Client: The target is a phosphocholine cytidylyltransferase family protein from Myxococcota.

Target sequence: MSTRVAVILVAGLGSRLSPLTDDRPKALVEVGGETILHRAVRQLRAHGVQRVVLATGYRGDAIERVVPELGVDVELVPNPLYASTQNSVSLALCRDAVGTEDFFKLDGDVIFDKEVLARLDRAATPLAVAIDRTRTVDAEAMKVIADGDRITAFGKGISLDESAGESIGIERISGAAGQSIFARLTEAFAQGLVDRYYEDHYGDLIREGKLSAQAVDVGDLPWTEVDDHQDLAVARTIVGVERGGR

Starting binder: MSEEEQREELARLFEELFEVRRELRQARRRGRGGKGREEIRELIAQLAKIARELVRQIRELRRRRRR

Predicted starting complex, target first:
Amino acid sequence: MSTRVAVILVAGLGSRLSPLTDDRPKALVEVGGETILHRAVRQLRAHGVQRVVLATGYRGDAIERVVPELGVDVELVPNPLYASTQNSVSLALCRDAVGTEDFFKLDGDVIFDKEVLARLDRAATPLAVAIDRTRTVDAEAMKVIADGDRITAFGKGISLDESAGESIGIERISGAAGQSIFARLTEAFAQGLVDRYYEDHYGDLIREGKLSAQAVDVGDLPWTEVDDHQDLAVARTIVGVERGGR
Amino acid sequence: MSEEEQREELARLFEELFEVRRELRQARRRGRGGKGREEIRELIAQLAKIARELVRQIRELRRRRRR
């Protein structure tokens, strides 16, 4: 069965893309004539996603204004704490909007190839994580440790020698795994643990034997996060090649 | 207020946020005319109040941890 629900984390400020983000969240920065958000939703729709949950924050009003253009059923989930909490809080707040559905979870600043979604849906695991094993990772990368395809840890602090690759910020999550993940995220918030990446909680659950995660290789596919103007140039090249396949 | 009491208040506000959001979602599905619009407006006002208190509590938590 194809995954029909997606969560996109679009709360981020995008300060390293100033002045492009002075009046809009990062997800509304344009790449090749469409925003990161419009492109992601177009790809999700083409895959069969019928409902999108948008976790908003910085300039959530700008996100709300483009909802009619997205062509899909949208639920907005504002994070009023976006300026002082990490992305795990934005994801936690999506608990009830997702319910018990299988879903894709996307960071809102990634340009990716449509094949990523197909590969994630084919994985037979509670948590399927898109991983690039082909790039040299740096200190800022969300790295994984893996035994074959089985992920055993997540962390930006994982050493380069231990790293099996980099998570690109796109996962498929079964409804059952989602219940475990949301329970952990909401518990962490209640304890004041608001500075954690959502991947840190994936790692904790895996270590505790409460979550099983598979690395899904996507390093042969074009992708980039868009955090600064150098990344934006890479993103424009990726999108330009797609169109130039004429 | 002790740190434990502050965490309990955060937990309470977080669950209240979910409860009011759930009620709002249900109210929107009912799609009521004028009566439904007033209910939705009241729930949105409740969410704004909860959000302001959450922001206040998180700012206080961060001030304590910076000491």

Consultant: Every structure and outcome we discuss is computed rather than measured.

Client: The first mutant is p.Phe14Met + p.Leu61Ile. Phe14, on binder helix 1, rests against the target's Leu93, Thr186 and Phe189; Leu61, on helix 2, grazes its Gly192. Is this a weaker or stronger partner?

Consultant: Far weaker, the predictions suggest, with no reliable placement on the target. Losing the aromatic ring may be responsible, though the edits aren't separated.

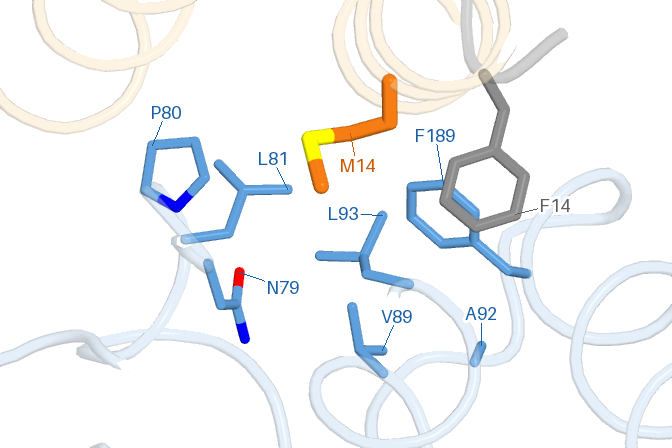
The p.Phe14Met edit, with the old side chain gray, the new one orange, and target residues including Leu93 and Phe189 blue. These views use one predicted model apiece and draw its polar contacts as dashes; the text goes by what most predictions agree on, which may be fewer bonds.

Client: How does p.Leu61Thr alone, beside target Gly192, alter the interaction?

Consultant: The predicted interaction is diminished. Thr61 makes no lasting contact, and its branched, polar side chain may suit the helix less well.

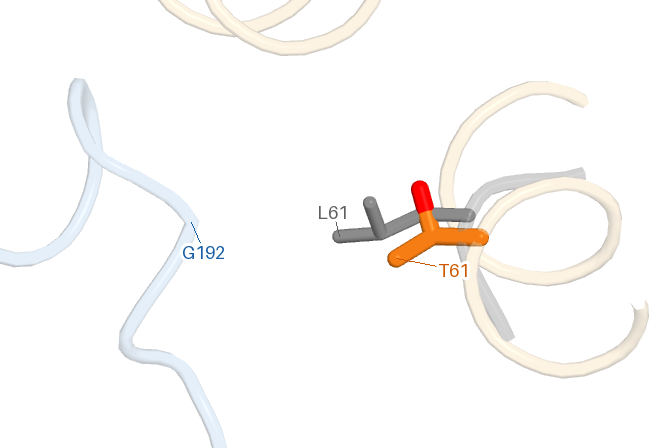
The p.Leu61Thr edit beside target Gly192.

Client: Give me a call on p.Leu61Ala at the same spot: keep, cut, or indifferent?

Consultant: Cut; modelled binding worsens. Ala61 holds no contact, and binder Phe14 and Arg22 lose target Leu93 and Asp96, respectively. Alanine favors helices, so lost leucine bulk better explains both results.

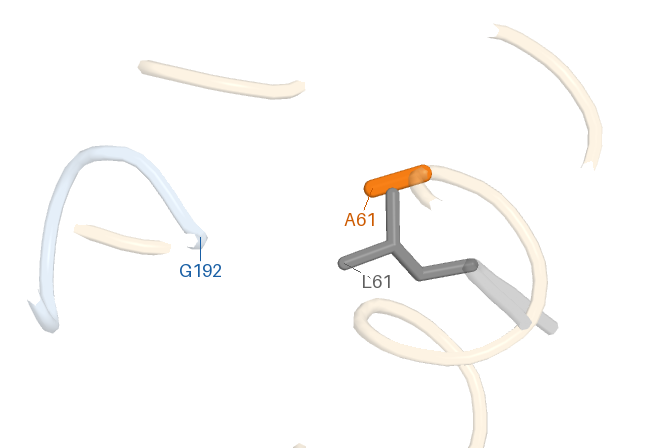
The p.Leu61Ala edit beside target Gly192.

Client: On helix 1, Leu10 brushes target Phe189, while Phe18 lies against target Leu93, Arg95, Asp96 and Thr186. Is p.Leu10Val + p.Phe18Ser likely to harm binding?

Consultant: Yes, it is predicted to be very harmful. No dependable binding arrangement emerges, perhaps because shrinking both side chains removes too much packing.

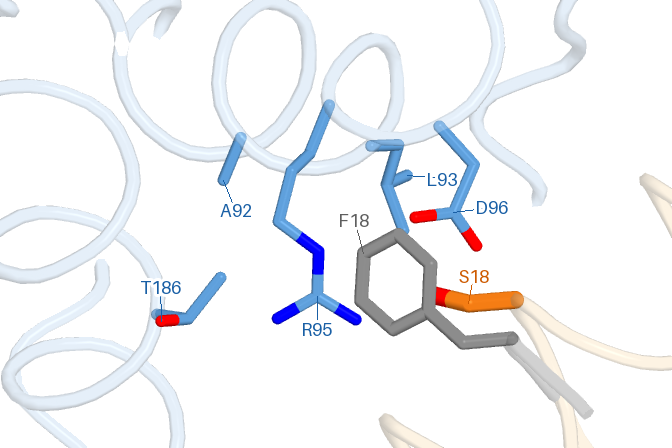
The p.Phe18Ser edit near target Leu93, Arg95 and Asp96.

Client: On helix 2, Ile58 touches target Leu81; Arg62 hydrogen-bonds to the target's Ser84 backbone and salt-bridges its Asp195. Is p.Ile58Lys + p.Arg62Tyr weaker or stronger?

Consultant: Much weaker, as computed, and without a convincing pose. Putting charge on a hydrophobic contact could hurt, as could removing the salt bridge.

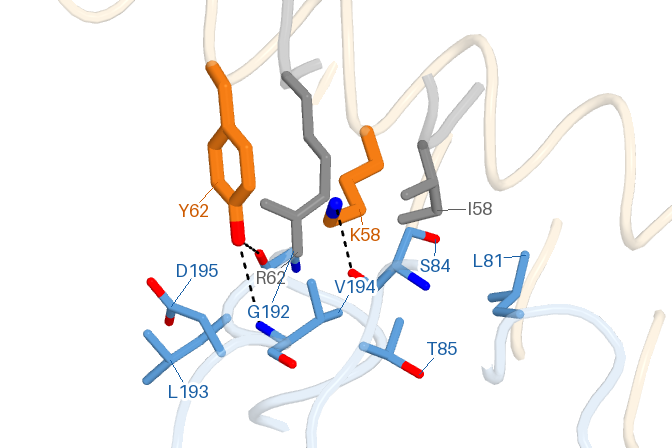
The p.Ile58Lys + p.Arg62Tyr edits near target Leu81, Ser84 and Asp195.

Client: How does p.Arg7Met + p.Phe18Gln alter the interaction? Arg7, on helix 1, leans on target Gln191, and Phe18 covers the patch around target Leu93.

Consultant: The predicted interaction is enhanced, making this the parent sequence for subsequent edits. Met7 still meets Gln191, while Gln18 hydrogen-bonds to Leu93's backbone. Binder Phe14, Leu61 and Arg65 gain contacts with target Ala92, Gly192 and Gln191, respectively. An amide plausibly suits this partly polar patch, but either edit could contribute.

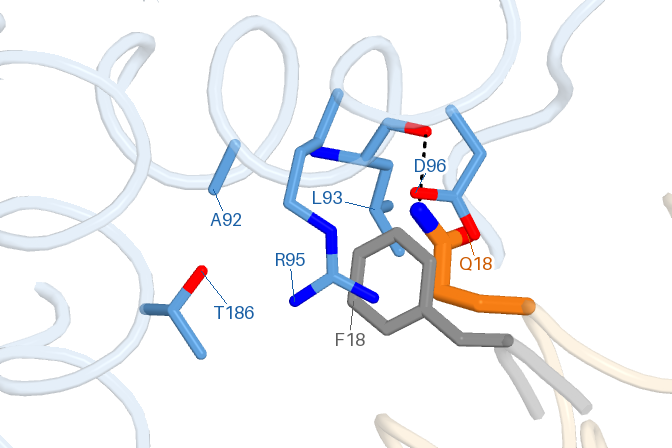
The p.Phe18Gln edit near target Leu93, Arg95 and Asp96.

Client: Arg25 on helix 1 salt-bridges target Glu75, and Arg65 on helix 2 hydrogen-bonds to the target backbone at Gln191 and Gly192. For p.Arg25Gly + p.Arg65Tyr: keep, cut, or indifferent?

Consultant: Cut; expected binding worsens greatly, and the binder's placement becomes uncertain. Those arginines may anchor opposite ends of the interface, and glycine may also loosen the helix.

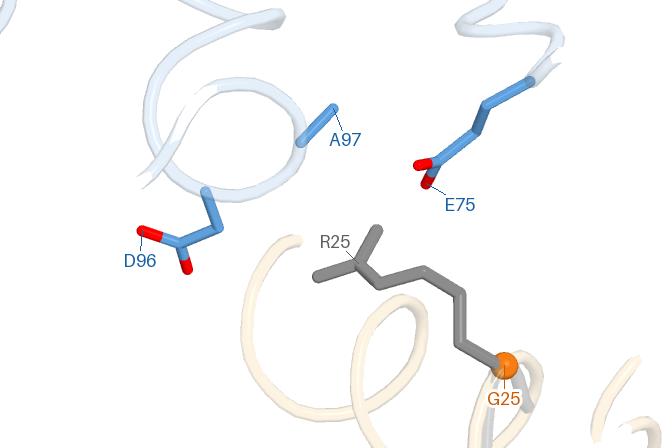
The p.Arg25Gly edit, overlaid on the parent's pose, near target Glu75 and Asp96.

Client: Is p.Gln18Leu likely to be harmful? Gln18 bonds to the backbone of target Leu93.

Consultant: Yes, severely so in the predictions. Leu18 nestles against Leu93, and binder Arg25 and Ile58 gain contacts with target Asp96 and Phe189, respectively. But leucine's side chain cannot hydrogen-bond, suggesting that glutamine's bond is worth more than these gains.

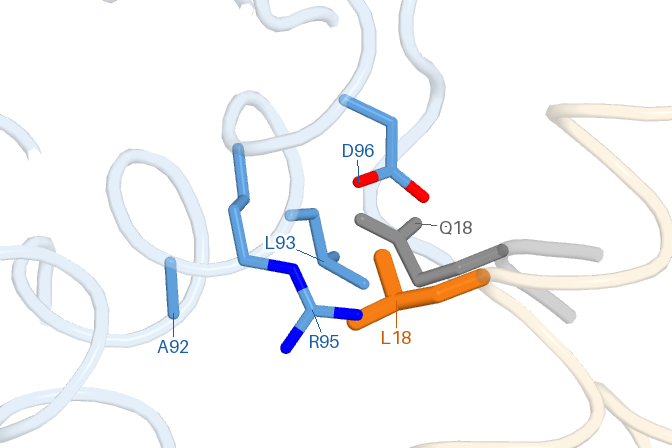
The p.Gln18Leu edit near target Leu93 and Asp96.

Client: Arg21, on helix 1, touches target Pro78 and hydrogen-bonds to its backbone. Is the p.Arg21Phe mutant weaker or stronger?

Consultant: Stronger, by prediction, and it becomes the parent sequence. Phe21 settles against target Val77, Pro78 and Leu93, a hydrophobic patch that probably prefers a ring to a charge. Binder Leu10 and Leu17 now reach target Ala190 and Pro80, and Gln18 also bonds to target Asp96's backbone. Binder Arg22 loses both its bridge to Asp96 and its unfavorable closeness to target Arg95, while Leu61 leaves target Gly192.

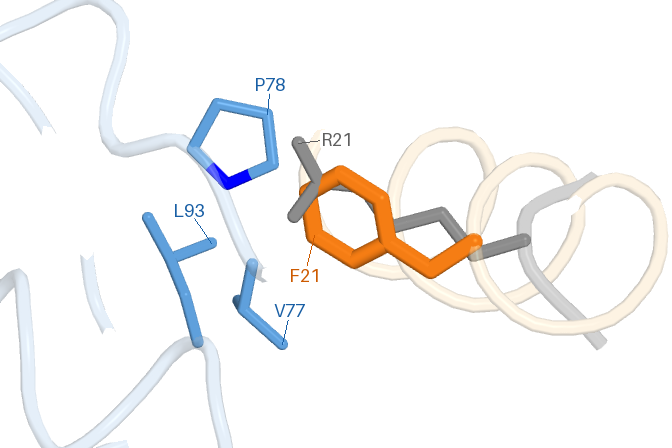
The p.Arg21Phe edit near target Val77, Pro78 and Leu93.

Client: What does p.Phe14Asp + p.Leu17Pro do to the interaction? On helix 1, Phe14 contacts target Ala92, Leu93, Thr186 and Phe189, and Leu17 meets target Pro80.

Consultant: The modelled interaction is sharply diminished, with no trustworthy pose. Aspartate would bury charge in a largely nonpolar site, and proline tends to break helices; either might suffice.

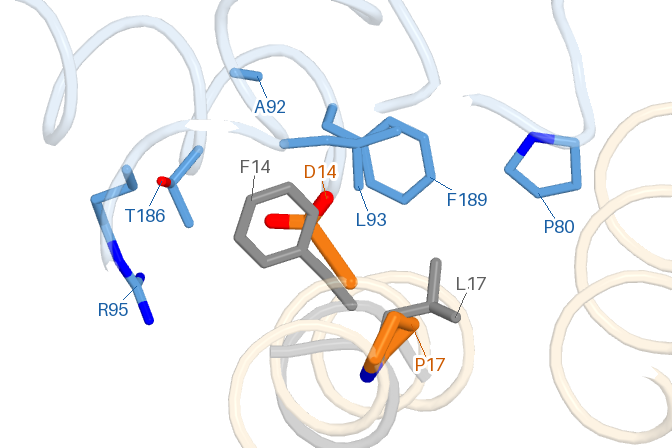
The p.Phe14Asp + p.Leu17Pro edits, overlaid on the parent's pose, near target Pro80, Leu93 and Phe189.

Client: On helix 2, Ile44 has no regular target partner, and Ala51 sits against target Pro80. Your call on p.Ile44Lys + p.Ala51Gly?

Consultant: Keep; predicted binding improves, giving a new parent sequence. Lys44 salt-bridges target Glu64, while Gly51 only skims Pro80. Binder Leu47 reaches target Pro78, and Arg22 regains its bridge to target Asp96. The added charge pair may help, or glycine may let the helix settle closer.

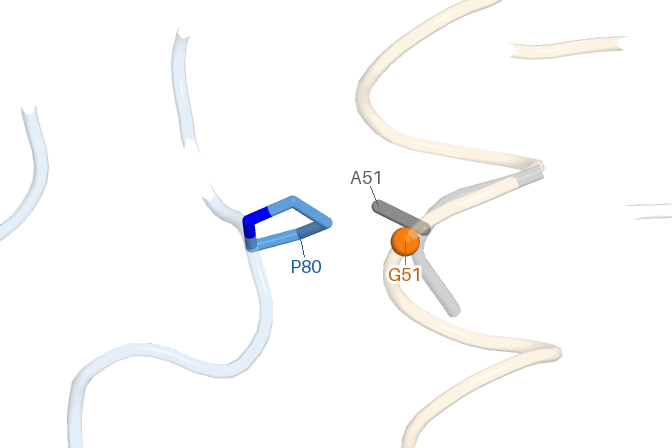
The p.Ala51Gly edit beside target Pro80.

Client: Arg29, on helix 1, pairs with target Asp73, and Ile58 contacts target Leu81 and Val194. Is p.Arg29Ala + p.Ile58Leu likely to be harmful?

Consultant: No, it is expected to be neutral, so the parent sequence stays. Ala29 loses the bridge, and Leu58 retains only Val194. Binder Arg25 picks up Asp73, possibly compensating.

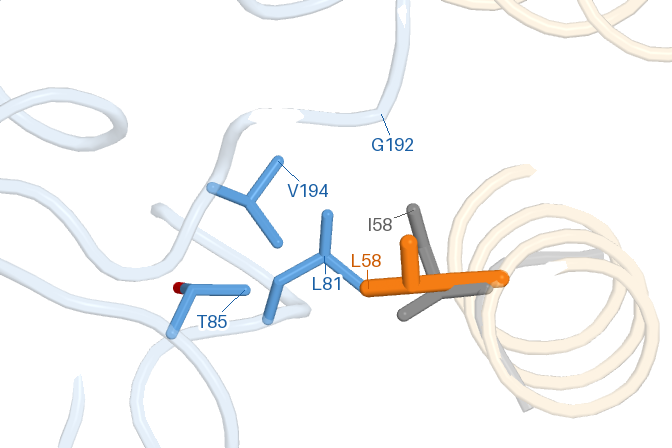
The p.Ile58Leu edit near target Leu81 and Val194.

Client: Ala11, on helix 1, just reaches target Ala190; Gln57, on helix 2, has no consistent contact. Is p.Ala11Leu + p.Gln57Met weaker or stronger?

Consultant: Neither, as far as the predictions show, and it isn't carried forward. Leu11 merely brushes target Thr186 and Ala190, Met57 finds no partner, and binder Arg22 loses target Asp96. Both edited positions seem peripheral.

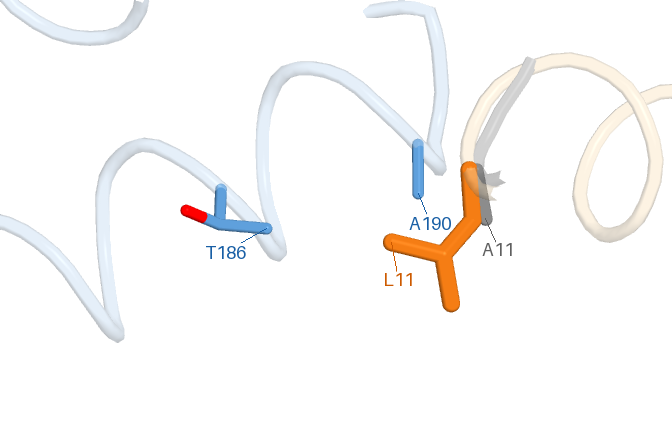
The p.Ala11Leu edit near target Thr186 and Ala190.

Client: Glu15, on helix 1, salt-bridges target Arg95. How does p.Glu15Lys alter the interaction?

Consultant: The computed interaction is diminished. Lys15 has no stable contact, and the bridge from binder Arg22 to target Asp96 also disappears. Reversing the charge probably trades attraction to Arg95 for repulsion.

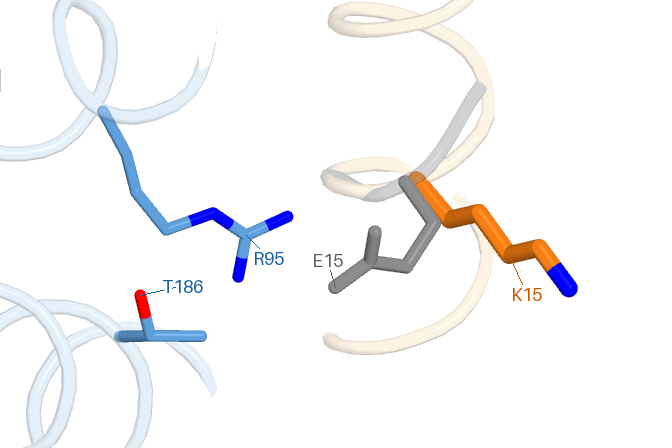
The p.Glu15Lys edit near target Arg95 and Thr186.

Client: Gln26, on helix 1, makes no persistent target contact. For p.Gln26Ala: keep, cut, or indifferent?

Consultant: Indifferent; predicted binding is essentially flat, and the parent sequence stands. Ala26 doesn't engage the target either, which probably explains the tolerance.

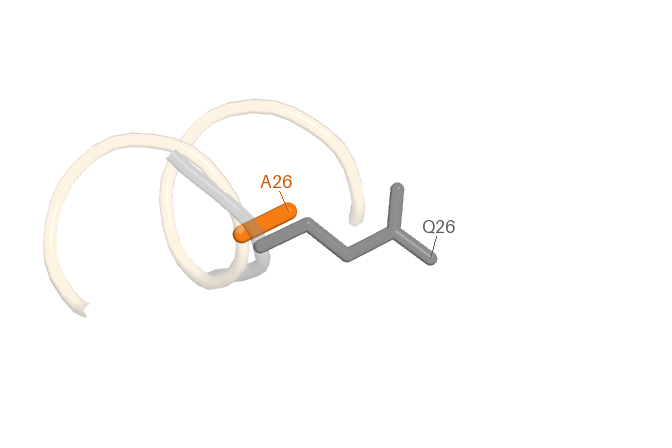
The p.Gln26Ala edit, with no target residue near enough to draw.

Client: Which design comes out best overall?

Consultant: The one carrying p.Arg7Met + p.Phe18Gln + p.Arg21Phe + p.Ile44Lys + p.Ala51Gly. It is predicted to be far better than the start, with a confidently modelled interface.

Final binder: MSEEEQMEELARLFEELQEVFRELRQARRRGRGGKGREEIRELKAQLAKIGRELVRQIRELRRRRRR

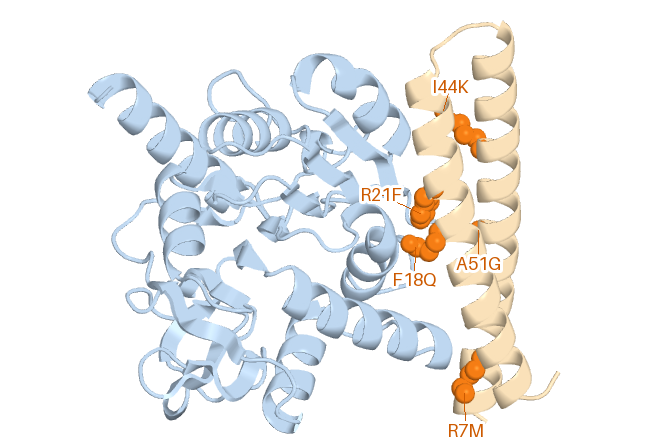
The final complex, with the target pale blue, the binder pale orange, and side chains that differ from the start as orange spheres.

Client: What does this target want from a binder?

Consultant: The predictions favor a hydrophobic center: aromatic rings at binder positions 14 and 21 around target Leu93, with aliphatic residues at 54, 55 and 58 covering target Leu81. At 18, they favor glutamine, which can hydrogen-bond to the target's backbone.

Around that center, they favor complementary charges: binder Glu15 with target Arg95, and binder Arg22, Arg25, Lys44 and Arg62 with target Asp96, Glu75, Glu64 and Asp195, respectively. Binder positions 11, 26, 29 and 57 appear more forgiving.

They disfavor leucine at 18, lysine at 15 and smaller residues at 61. On the less direct evidence of paired edits, they also argue against charge at 14 or 58, proline within helix 1, and stripping away the arginines at 25, 62 and 65.